User: The target is a cell surface hydrolase from Lactobacillales: MAQAAKRAGVTKTIVEADVSENGKVTFHGIVKKDDINPIILVNYRNNRDGNEAKLTRYSKNVMLGLKKRYGISEVNLVGHSMGNMSIMYYIINEADNLRLPQVVKVVDIAGHFNGIKGMNEPANVQLNKDGTPTKKSATYQSLERIRQVKNLDKIQFLNLYGDINNQSDGRVSNTSSQSLRSLVSEKAKSYREVKFTGKKAQHSQLHENSQVDRVLIEFLWKK

The starting binder is a nanobody: QVQLVETGGGLVQPGGSLRLSCTASGFDFDEYSMNWVRQAPGKGLEWLSSISPHRGYTMYADSVKGRFTISRDNAKNTLYLQMNSLQPDDTAVYFCARGDITSAGVQFKYWGQGTQVTVSS

The two are predicted to dock like this:
């Protein structure tokens, strides 16, 4: 994704942010004031265990670092799989915090907003007409708080998910990914979802998919 | 060792009120979302309410919205459920559960032993 954006000429700057288990952020690279559309690749050292406070603290510390070091006042967020949980809890807990950069656009790739098939997603789940799951997982219930975020109406959402011809990306059911609509679309500034099919729509291959890259670049950096 | 202990259950008449408490130990209470879940006789588990680690965000199941109020006191490591306008179908064992966030999303890894609430005339 970042290299595809660089090849398309939308940015020349990619910086890494490493977040330690204690929440310390180390930036590798320099963002200059006149750089266009810098990309920050966030690496979380603790990617196995979490609570809401830890996930929020990790992402908050990155956002504070971006504002403090580089004067960044607006951000777009892109997540894949577990990265989507970090984004959603950051929005729930910190999107109304005026001391942090304003979240403008969110891209959720292969999100499991109602759980993961065979783990914590309820059995035999479908979507109601309003987009809510017929059976809500603890994940979905926890994320419903996002509707209380005042600045949600300033955020544009893009929901990207795959279908390998079985209504899933092989790990995440389409119902679980599609549950994002009922969480955000009524209050968000905009909501769009795109389904991808074929072999490259498999869960782990979505972030290497050139069709995904095209839609994502158009959403983030075009009109 | 993570421990959750519920108290405050008992017998109450329809229309009555109870306040449940859940005392937590063995972990940083203020870093976790906390949940109330009940199990009525012969039925499965029913999630009732969640509260974020930092007070301000609460969610309720439709069956209890407006009647039950979740709260927490992080200084006392205690979770509360104020239950008003109780009806016989609120009869259940009530559990508190710690909300962990894993790669799969939210999972309830640690539970109390539960406290019985019986609503009967």
């Amino acid at each position: 994704m970042a290299q595809a954006a660089k090849r398309a000429g939308v940015t020349k700057t990619i910086v890494e942010a490493d977040v330690s288990e204690n929440g310390k952020v180390t930036f590798h690279g320099i963002v200059k004031k006149d750089d266009i559309n810098p990309i920050i690749l966030v690496n979380y050292r603790n990617n196995r265990d979490g609570n809401e406070a830890k996930l929020t603290r990790y992402s908050k510390n990155v956002m504070l670092g971006l504002k403090k070091r580089y004067g960044i006042s607006e951000v777009n967020l892109v997540g894949h799989s577990m990265g989507n949980m970090s984004i959603m809890y950051y929005i729930i807990n910190e999107a109304d915090n005026l001391r942090l950069p304003q979240v403008v656009k969110v891209v959720d790739i292969a999100g499991h907003f109602n759980g993961i098939k065979g783990m914590n997603e309820p059995a035999n789940v479908q979507l109601n007409k309003d987009g809510t799951p017929t059976k809500k997982s603890a994940t979905y219930q926890s994320l419903e708080r996002i509707r209380q975020v005042k600045n949600l109406d300033k955020i544009q959402f893009l929901n990207l998910y795959g279908d390998i011809n079985n209504q899933s990306d092989g790990r995440v059911s389409n119902t679980s990914s599609q549950s994002l609509r009922s969480l955000v679309s009524e209050k968000a500034k905009s909501y769009r979802e795109v389904k991808f099919t074929g072999k490259k729509a498999q869960h782990s291959q979505l972030h290497e998919n050139s069709q995904v890259d095209r839609v994502l670049i158009e959403f983030l950096w075009k009109k | 060792q993570v421990q959750l202990v519920e108290t405050g259950g008992g017998l109450v008449q329809p229309g009555g009120s109870l306040r449940l408490s859940c005392t937590a130990s063995g972990f940083d209470f203020d870093e976790y979302s906390m949940n109330w879940v009940r199990q009525a006789p012969g039925k499965g588990l029913e999630w009732l309410s969640s509260i974020s680690p930092h007070r301000g965000y609460t969610m309720y199941a439709d069956s209890v919205k407006g009647r039950f109020t979740i709260s927490r006191d992080n200084a006392k490591n205690t979770l509360y459920l104020q239950m008003n306008s109780l009806q016989p179908d609120d009869t259940a064992v009530y559990f508190c559960a710690r909300g962990d966030i894993t790669s799969a999303g939210v999972q309830f890894k640690y539970w109390g032993q539960g406290t019985q609430v019986t609503v009967s005339s």

Where do they meet?

Advisor: All structures and binding outcomes here are computed, not measured. Numbering is sequential along each chain, not by an antibody scheme. The site is largely helical, with adjoining loops. The binder's CDR1 faces target N51, A53 and R57, while CDR2 faces target E52, R145 and Q148. CDR3 stretches from target G50 past Y89 and H112 to A138 and T139.

User: Is the binder improved by S52→I with M59→D, both in CDR2?

Advisor: It appears not; predicted binding is far worse. Binder S52 originally rests against target R145, and M59 grazes target Q141 and E144. The mutant cannot be placed reliably. Crowding at R145 or repulsion from E144 is plausible, but neither swap can be singled out.

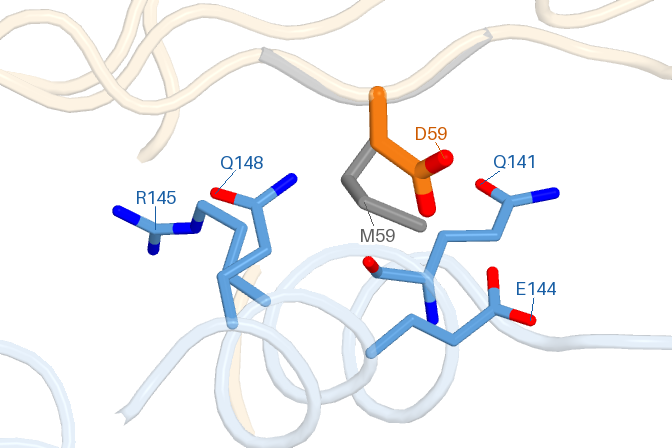
M59→D is overlaid on the earlier pose near target Q141, E144 and R145, with the old side chain gray, the new one orange and target residues blue. Only one of the repeated predictions is pictured each time, with dashes for its possible hydrogen bonds; only those that persist from model to model count as bonds in the text.

User: Is the CDR3 mutant S103→P stronger or weaker than the current lead, still the starting design?

Advisor: Neither; it is predicted to be about on par. Proline keeps the backbone hydrogen bond to target H112 and adds contact with target N47 and M82, without evident benefit. The lead is unchanged.

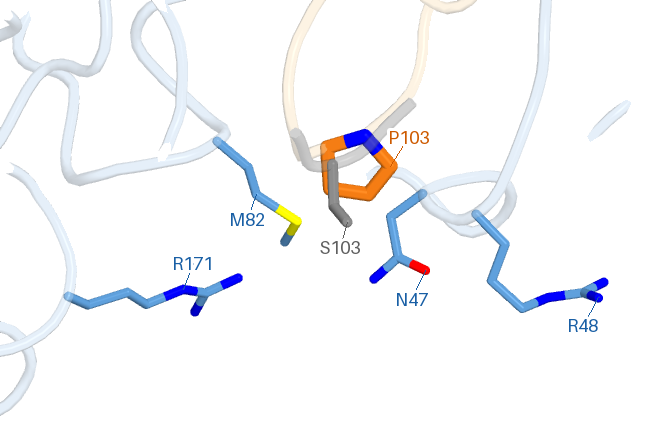
S103→P is shown with target N47, R48 and M82.

User: How does E31→M, in CDR1, bind compared with the current lead?

Advisor: More weakly, by prediction. Binder E31 hydrogen-bonds to target N51, touches A53 and forms a salt bridge with R57. The mutant's placement is uncertain, but neutral methionine cannot supply that charge pairing, a likely cost.

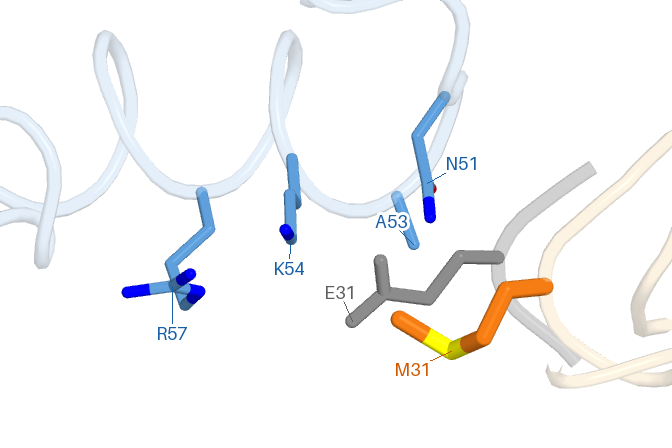
E31→M is shown with target N51, A53 and R57.

User: Is I101→F, in CDR3, an upgrade?

Advisor: No, it is a large predicted downgrade. Binder I101 nestles among target N51, E52, L55 and Y89, its backbone bonded to that of G50. No trustworthy arrangement emerges for the mutant; the rigid ring may be too big for this space.

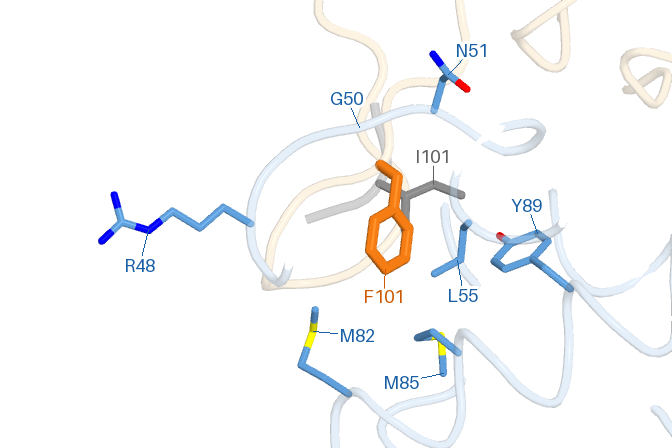
I101→F is shown with target G50, L55 and Y89.

User: Does A104→L, also in CDR3, improve the binder?

Advisor: It appears not; predicted binding hardly changes. Both residues touch target I116 and M119 and bond through their backbone to N120. Binder E31 and R55 gain hydrogen bonds to the target backbone, while V106 loses one to target N120. The extra bulk seems merely tolerated, and alanine stays.

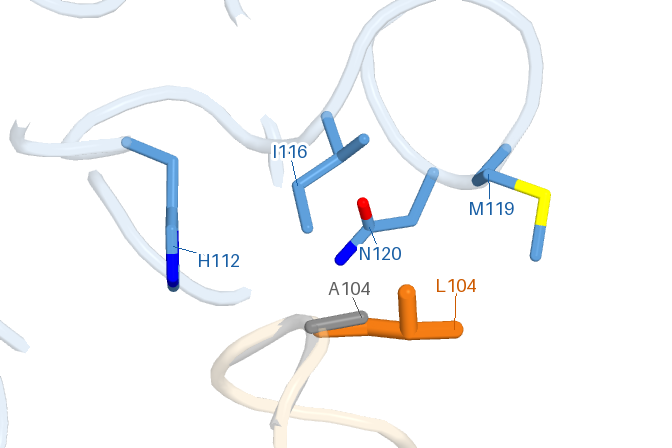
A104→L is shown with target I116, M119 and N120.

User: Is the CDR3 double mutant G99→S with S103→P stronger or weaker?

Advisor: Stronger, as modelled, and it becomes the current lead. Binder position 99 has no consistent target contact before or after. P103 keeps the backbone bond to target H112 and meets R48 and M82, while binder S33 gains a hydrogen bond to target E52. Since proline alone changes little, S99 seems to matter, by itself or with proline, perhaps by shaping the loop.

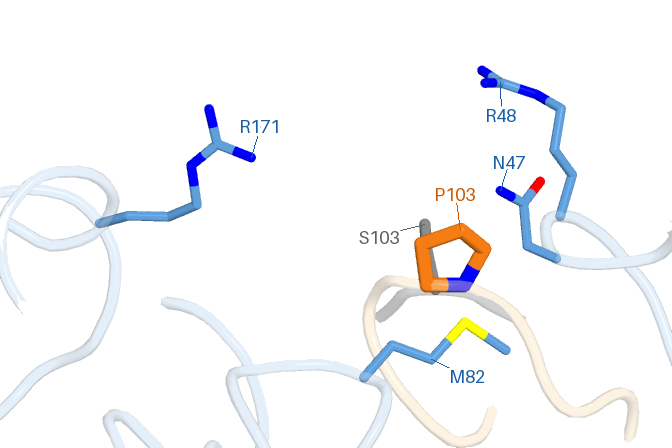
S103→P is shown with target N47, R48 and M82.

User: Describe how F108→Y, in CDR3, binds compared with that lead.

Advisor: It is predicted to bind more tightly and is carried forward. The ring still lies against target A138, and tyrosine adds a hydrogen bond to target Q141. The hydroxyl probably helps by finding a polar partner without sacrificing packing.

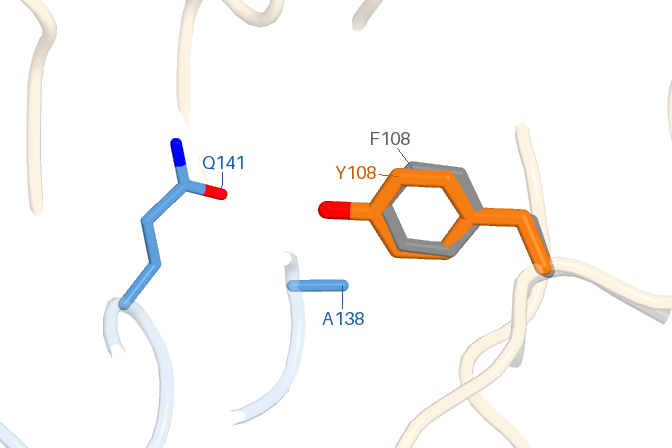
F108→Y is shown with target A138 and Q141.

User: Is Y57→M, in CDR2, an upgrade?

Advisor: Yes, a large predicted upgrade, and it joins the lead. Tyrosine touches only target R145 in the preceding lead, whereas methionine reaches I92, R145 and Q148. Its flexible, nonpolar chain may fit better between these helical residues.

Binder S33 gains a hydrogen bond to target R145, T58 a backbone bond to target Q148, and D100 contact with target G50. These gains apparently outweigh lost CDR3 contacts with target N51, I116 and N120.

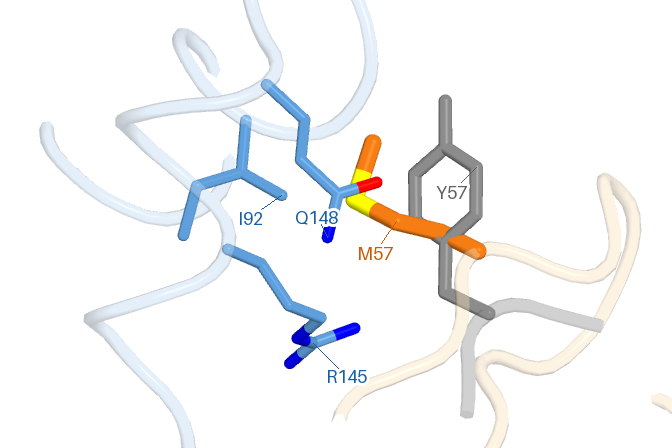
Y57→M is shown with target I92, R145 and Q148.

User: Is the binder improved by G105→L in CDR3?

Advisor: It appears not; computed binding worsens sharply. Glycine only skims target M85, H112, N120 and T139. Leucine meets target M119, but binder I101 loses target L55, and the backbone of A104 switches from target N120 to H112. Making room for a side chain seems to displace the loop.

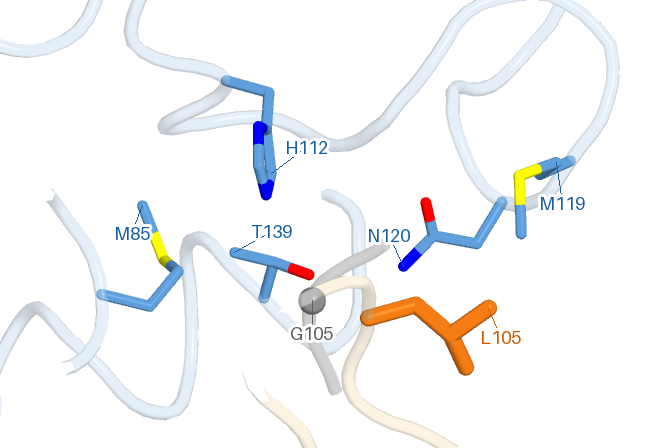
G105→L is shown with target H112, M119 and N120.

User: Is the neighbouring V106→W mutant stronger or weaker?

Advisor: Far weaker, by prediction. Valine sits against target A138 and T139, with a backbone bond to T139. Tryptophan keeps that bond, leaves A138, reaches target Y89, S142 and L143, and hydrogen-bonds to E52. These richer contacts do not explain the decline, though crowding might.

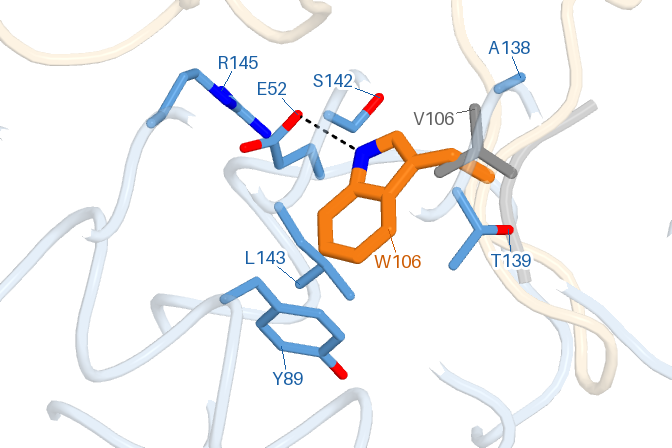
V106→W is shown with target E52, Y89, T139 and S142.

User: How does R55→H, in CDR2, compare with the current lead?

Advisor: It is expected to bind about as well, and is not kept. Arginine only brushes target N93, and histidine has no lasting contact, so this position probably contributes little.

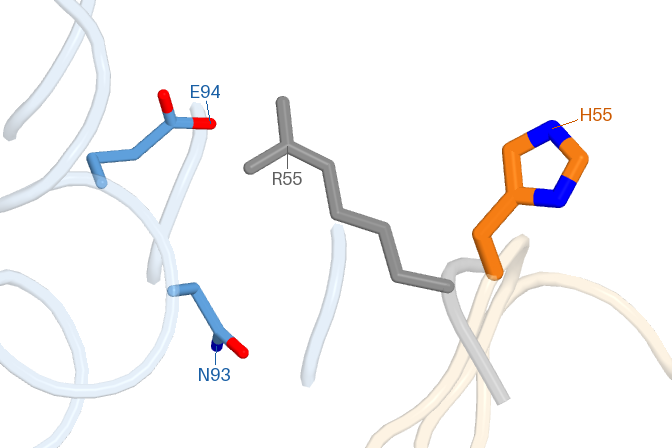
R55→H is shown with target N93 and E94.

User: Is S33→I, in CDR1, an upgrade?

Advisor: No, it is a steep predicted downgrade. Serine hydrogen-bonds to target E52 and R145. Isoleucine touches E52 but makes neither bond, and binder D100 loses target G50. A small hydroxyl evidently suits these charged neighbours better than a hydrocarbon branch.

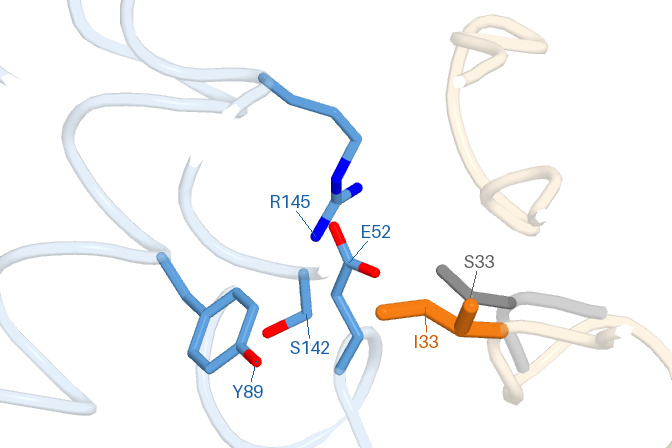
S33→I is shown with target E52 and R145.

User: Does S52→D, in CDR2, improve the binder?

Advisor: It appears not; predicted binding holds level, so serine stays. Aspartate keeps the contact with target R145 and adds a salt bridge to it, while binder H54 and R55 gain contacts around target N93. However, it also approaches negatively charged target E52, and repulsion may cancel the gains.

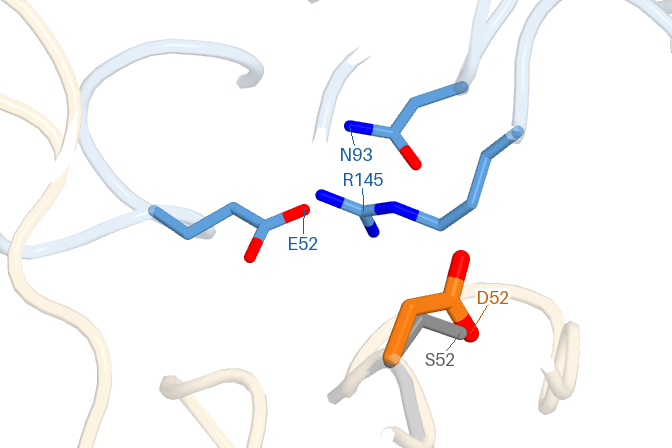
S52→D is shown with target E52, N93 and R145.

User: Is a mutant combining E31→Y in CDR1 and I101→Y in CDR3 stronger or weaker?

Advisor: Much weaker, as modelled. Binder Y31 still touches target N51 and A53 but loses the hydrogen bonds to them and the R57 salt bridge. Binder Y101 retains target G50, L55 and Y89, trades E52 for M85, and bonds to the backbone of M82. The effects cannot be separated, although both positions also fare poorly with the earlier single swaps.

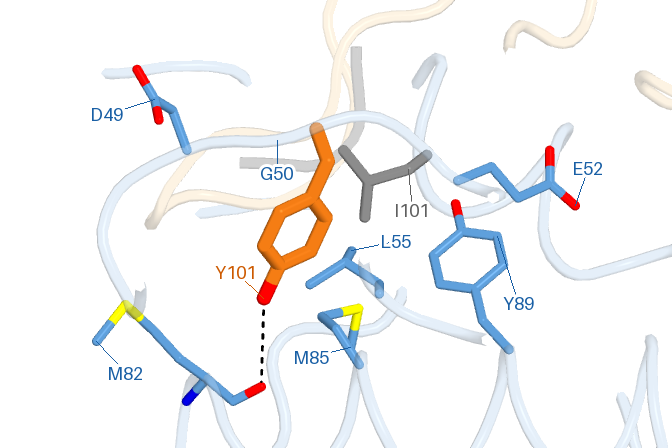
I101→Y is shown with target L55, M82, M85 and Y89.

User: Describe how S52→N, in CDR2, compares with the current lead.

Advisor: It is predicted to bind much as the lead does, and is not adopted. Asparagine lies against target R145 as serine does and adds a hydrogen bond to it. That bond may only repay the cost of shedding water.

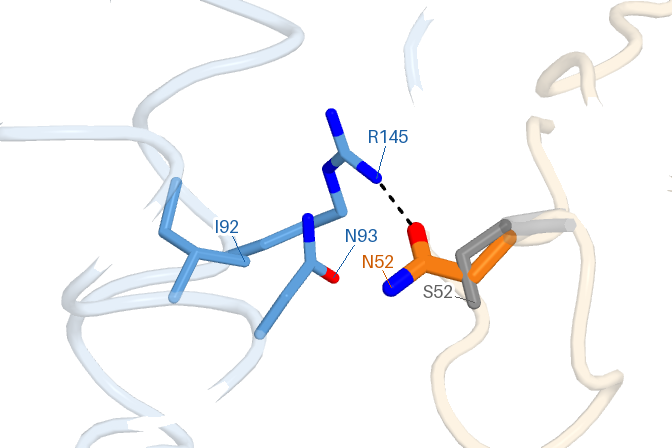
S52→N is shown with target I92, N93 and R145.

User: Is M59→T in CDR2 with P103→S in CDR3 an upgrade?

Advisor: No, it is a predicted downgrade. Binder position 59 still touches target E144 and R145, and position 103 keeps target M82 and the backbone bond to H112, so the contacts offer no explanation. Losing proline's rigidity or methionine's reach could matter, but neither is isolated.

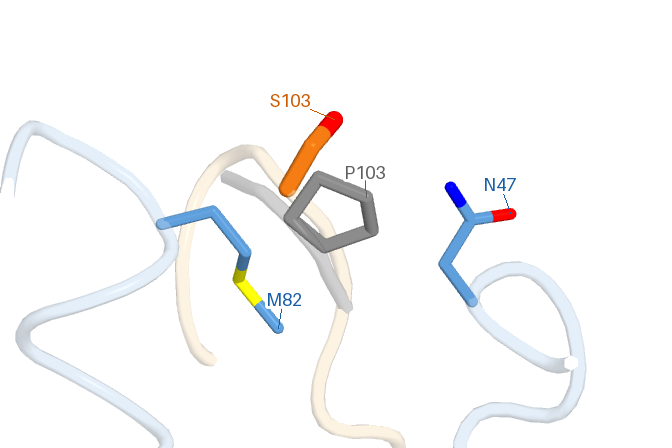
P103→S is shown with target N47 and M82.

User: Is the binder improved by D100→S in CDR3?

Advisor: It appears not; modelled binding worsens. Contact with target G50 gives way to a hydrogen bond with target D49. Meanwhile, binder S33 loses its bond to target R145 and P103 loses target M82, suggesting that aspartate helps position the surrounding loops.

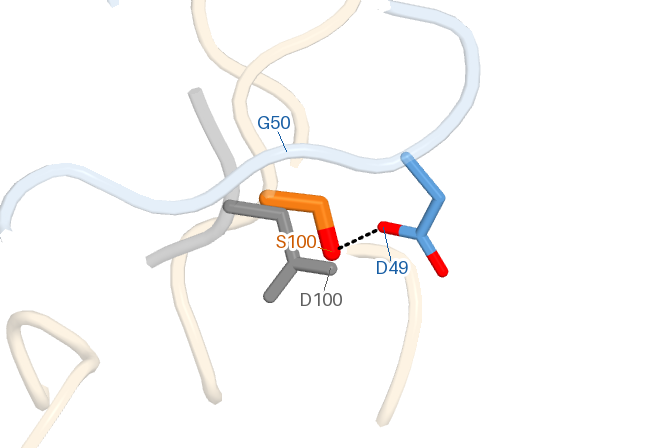
D100→S is shown with target D49 and G50.

User: Which design is best overall?

Advisor: The lead carrying Y57→M, G99→S, S103→P and F108→Y. It is predicted to bind far better than the start, with a confidently modelled interface.

Its sequence is: QVQLVETGGGLVQPGGSLRLSCTASGFDFDEYSMNWVRQAPGKGLEWLSSISPHRGMTMYADSVKGRFTISRDNAKNTLYLQMNSLQPDDTAVYFCARSDITPAGVQYKYWGQGTQVTVSS

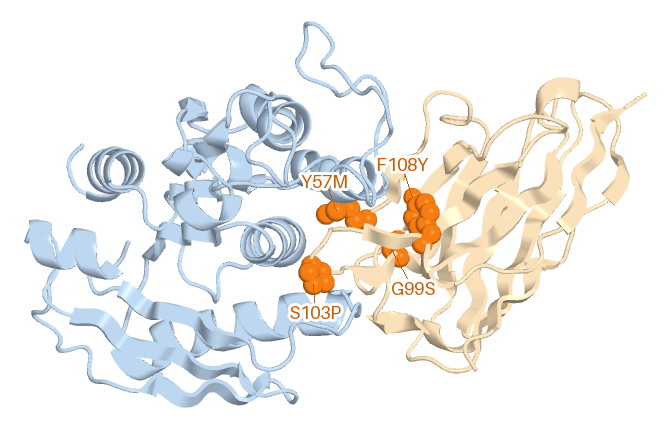
The whole complex shows the target in pale blue and the binder in pale orange, with side chains that differ from the start as orange spheres.

User: What does this target want from a binder?

Advisor: In CDR1, the predictions favor acidic E31 opposite target R57, and small, polar S33 between target E52 and R145. In CDR2, they favor flexible, nonpolar M57 against target I92, R145 and Q148, and accept serine, aspartate or asparagine at binder position 52.

In CDR3, they favor aliphatic I101 against target L55 and Y89, compact V106 against target A138 and T139, and Y108 offering a hydroxyl to target Q141. S99 with P103, along with D100 and G105, probably supports the loop's shape. Binder positions 55 and 104 tolerate the swaps tried.

The predictions argue against aromatic rings at binder position 101, added bulk at 105 or 106, a hydrophobic side chain at 33, and losing the charge at 31. Extra contacts seem to help only when they fit the space and charges already there.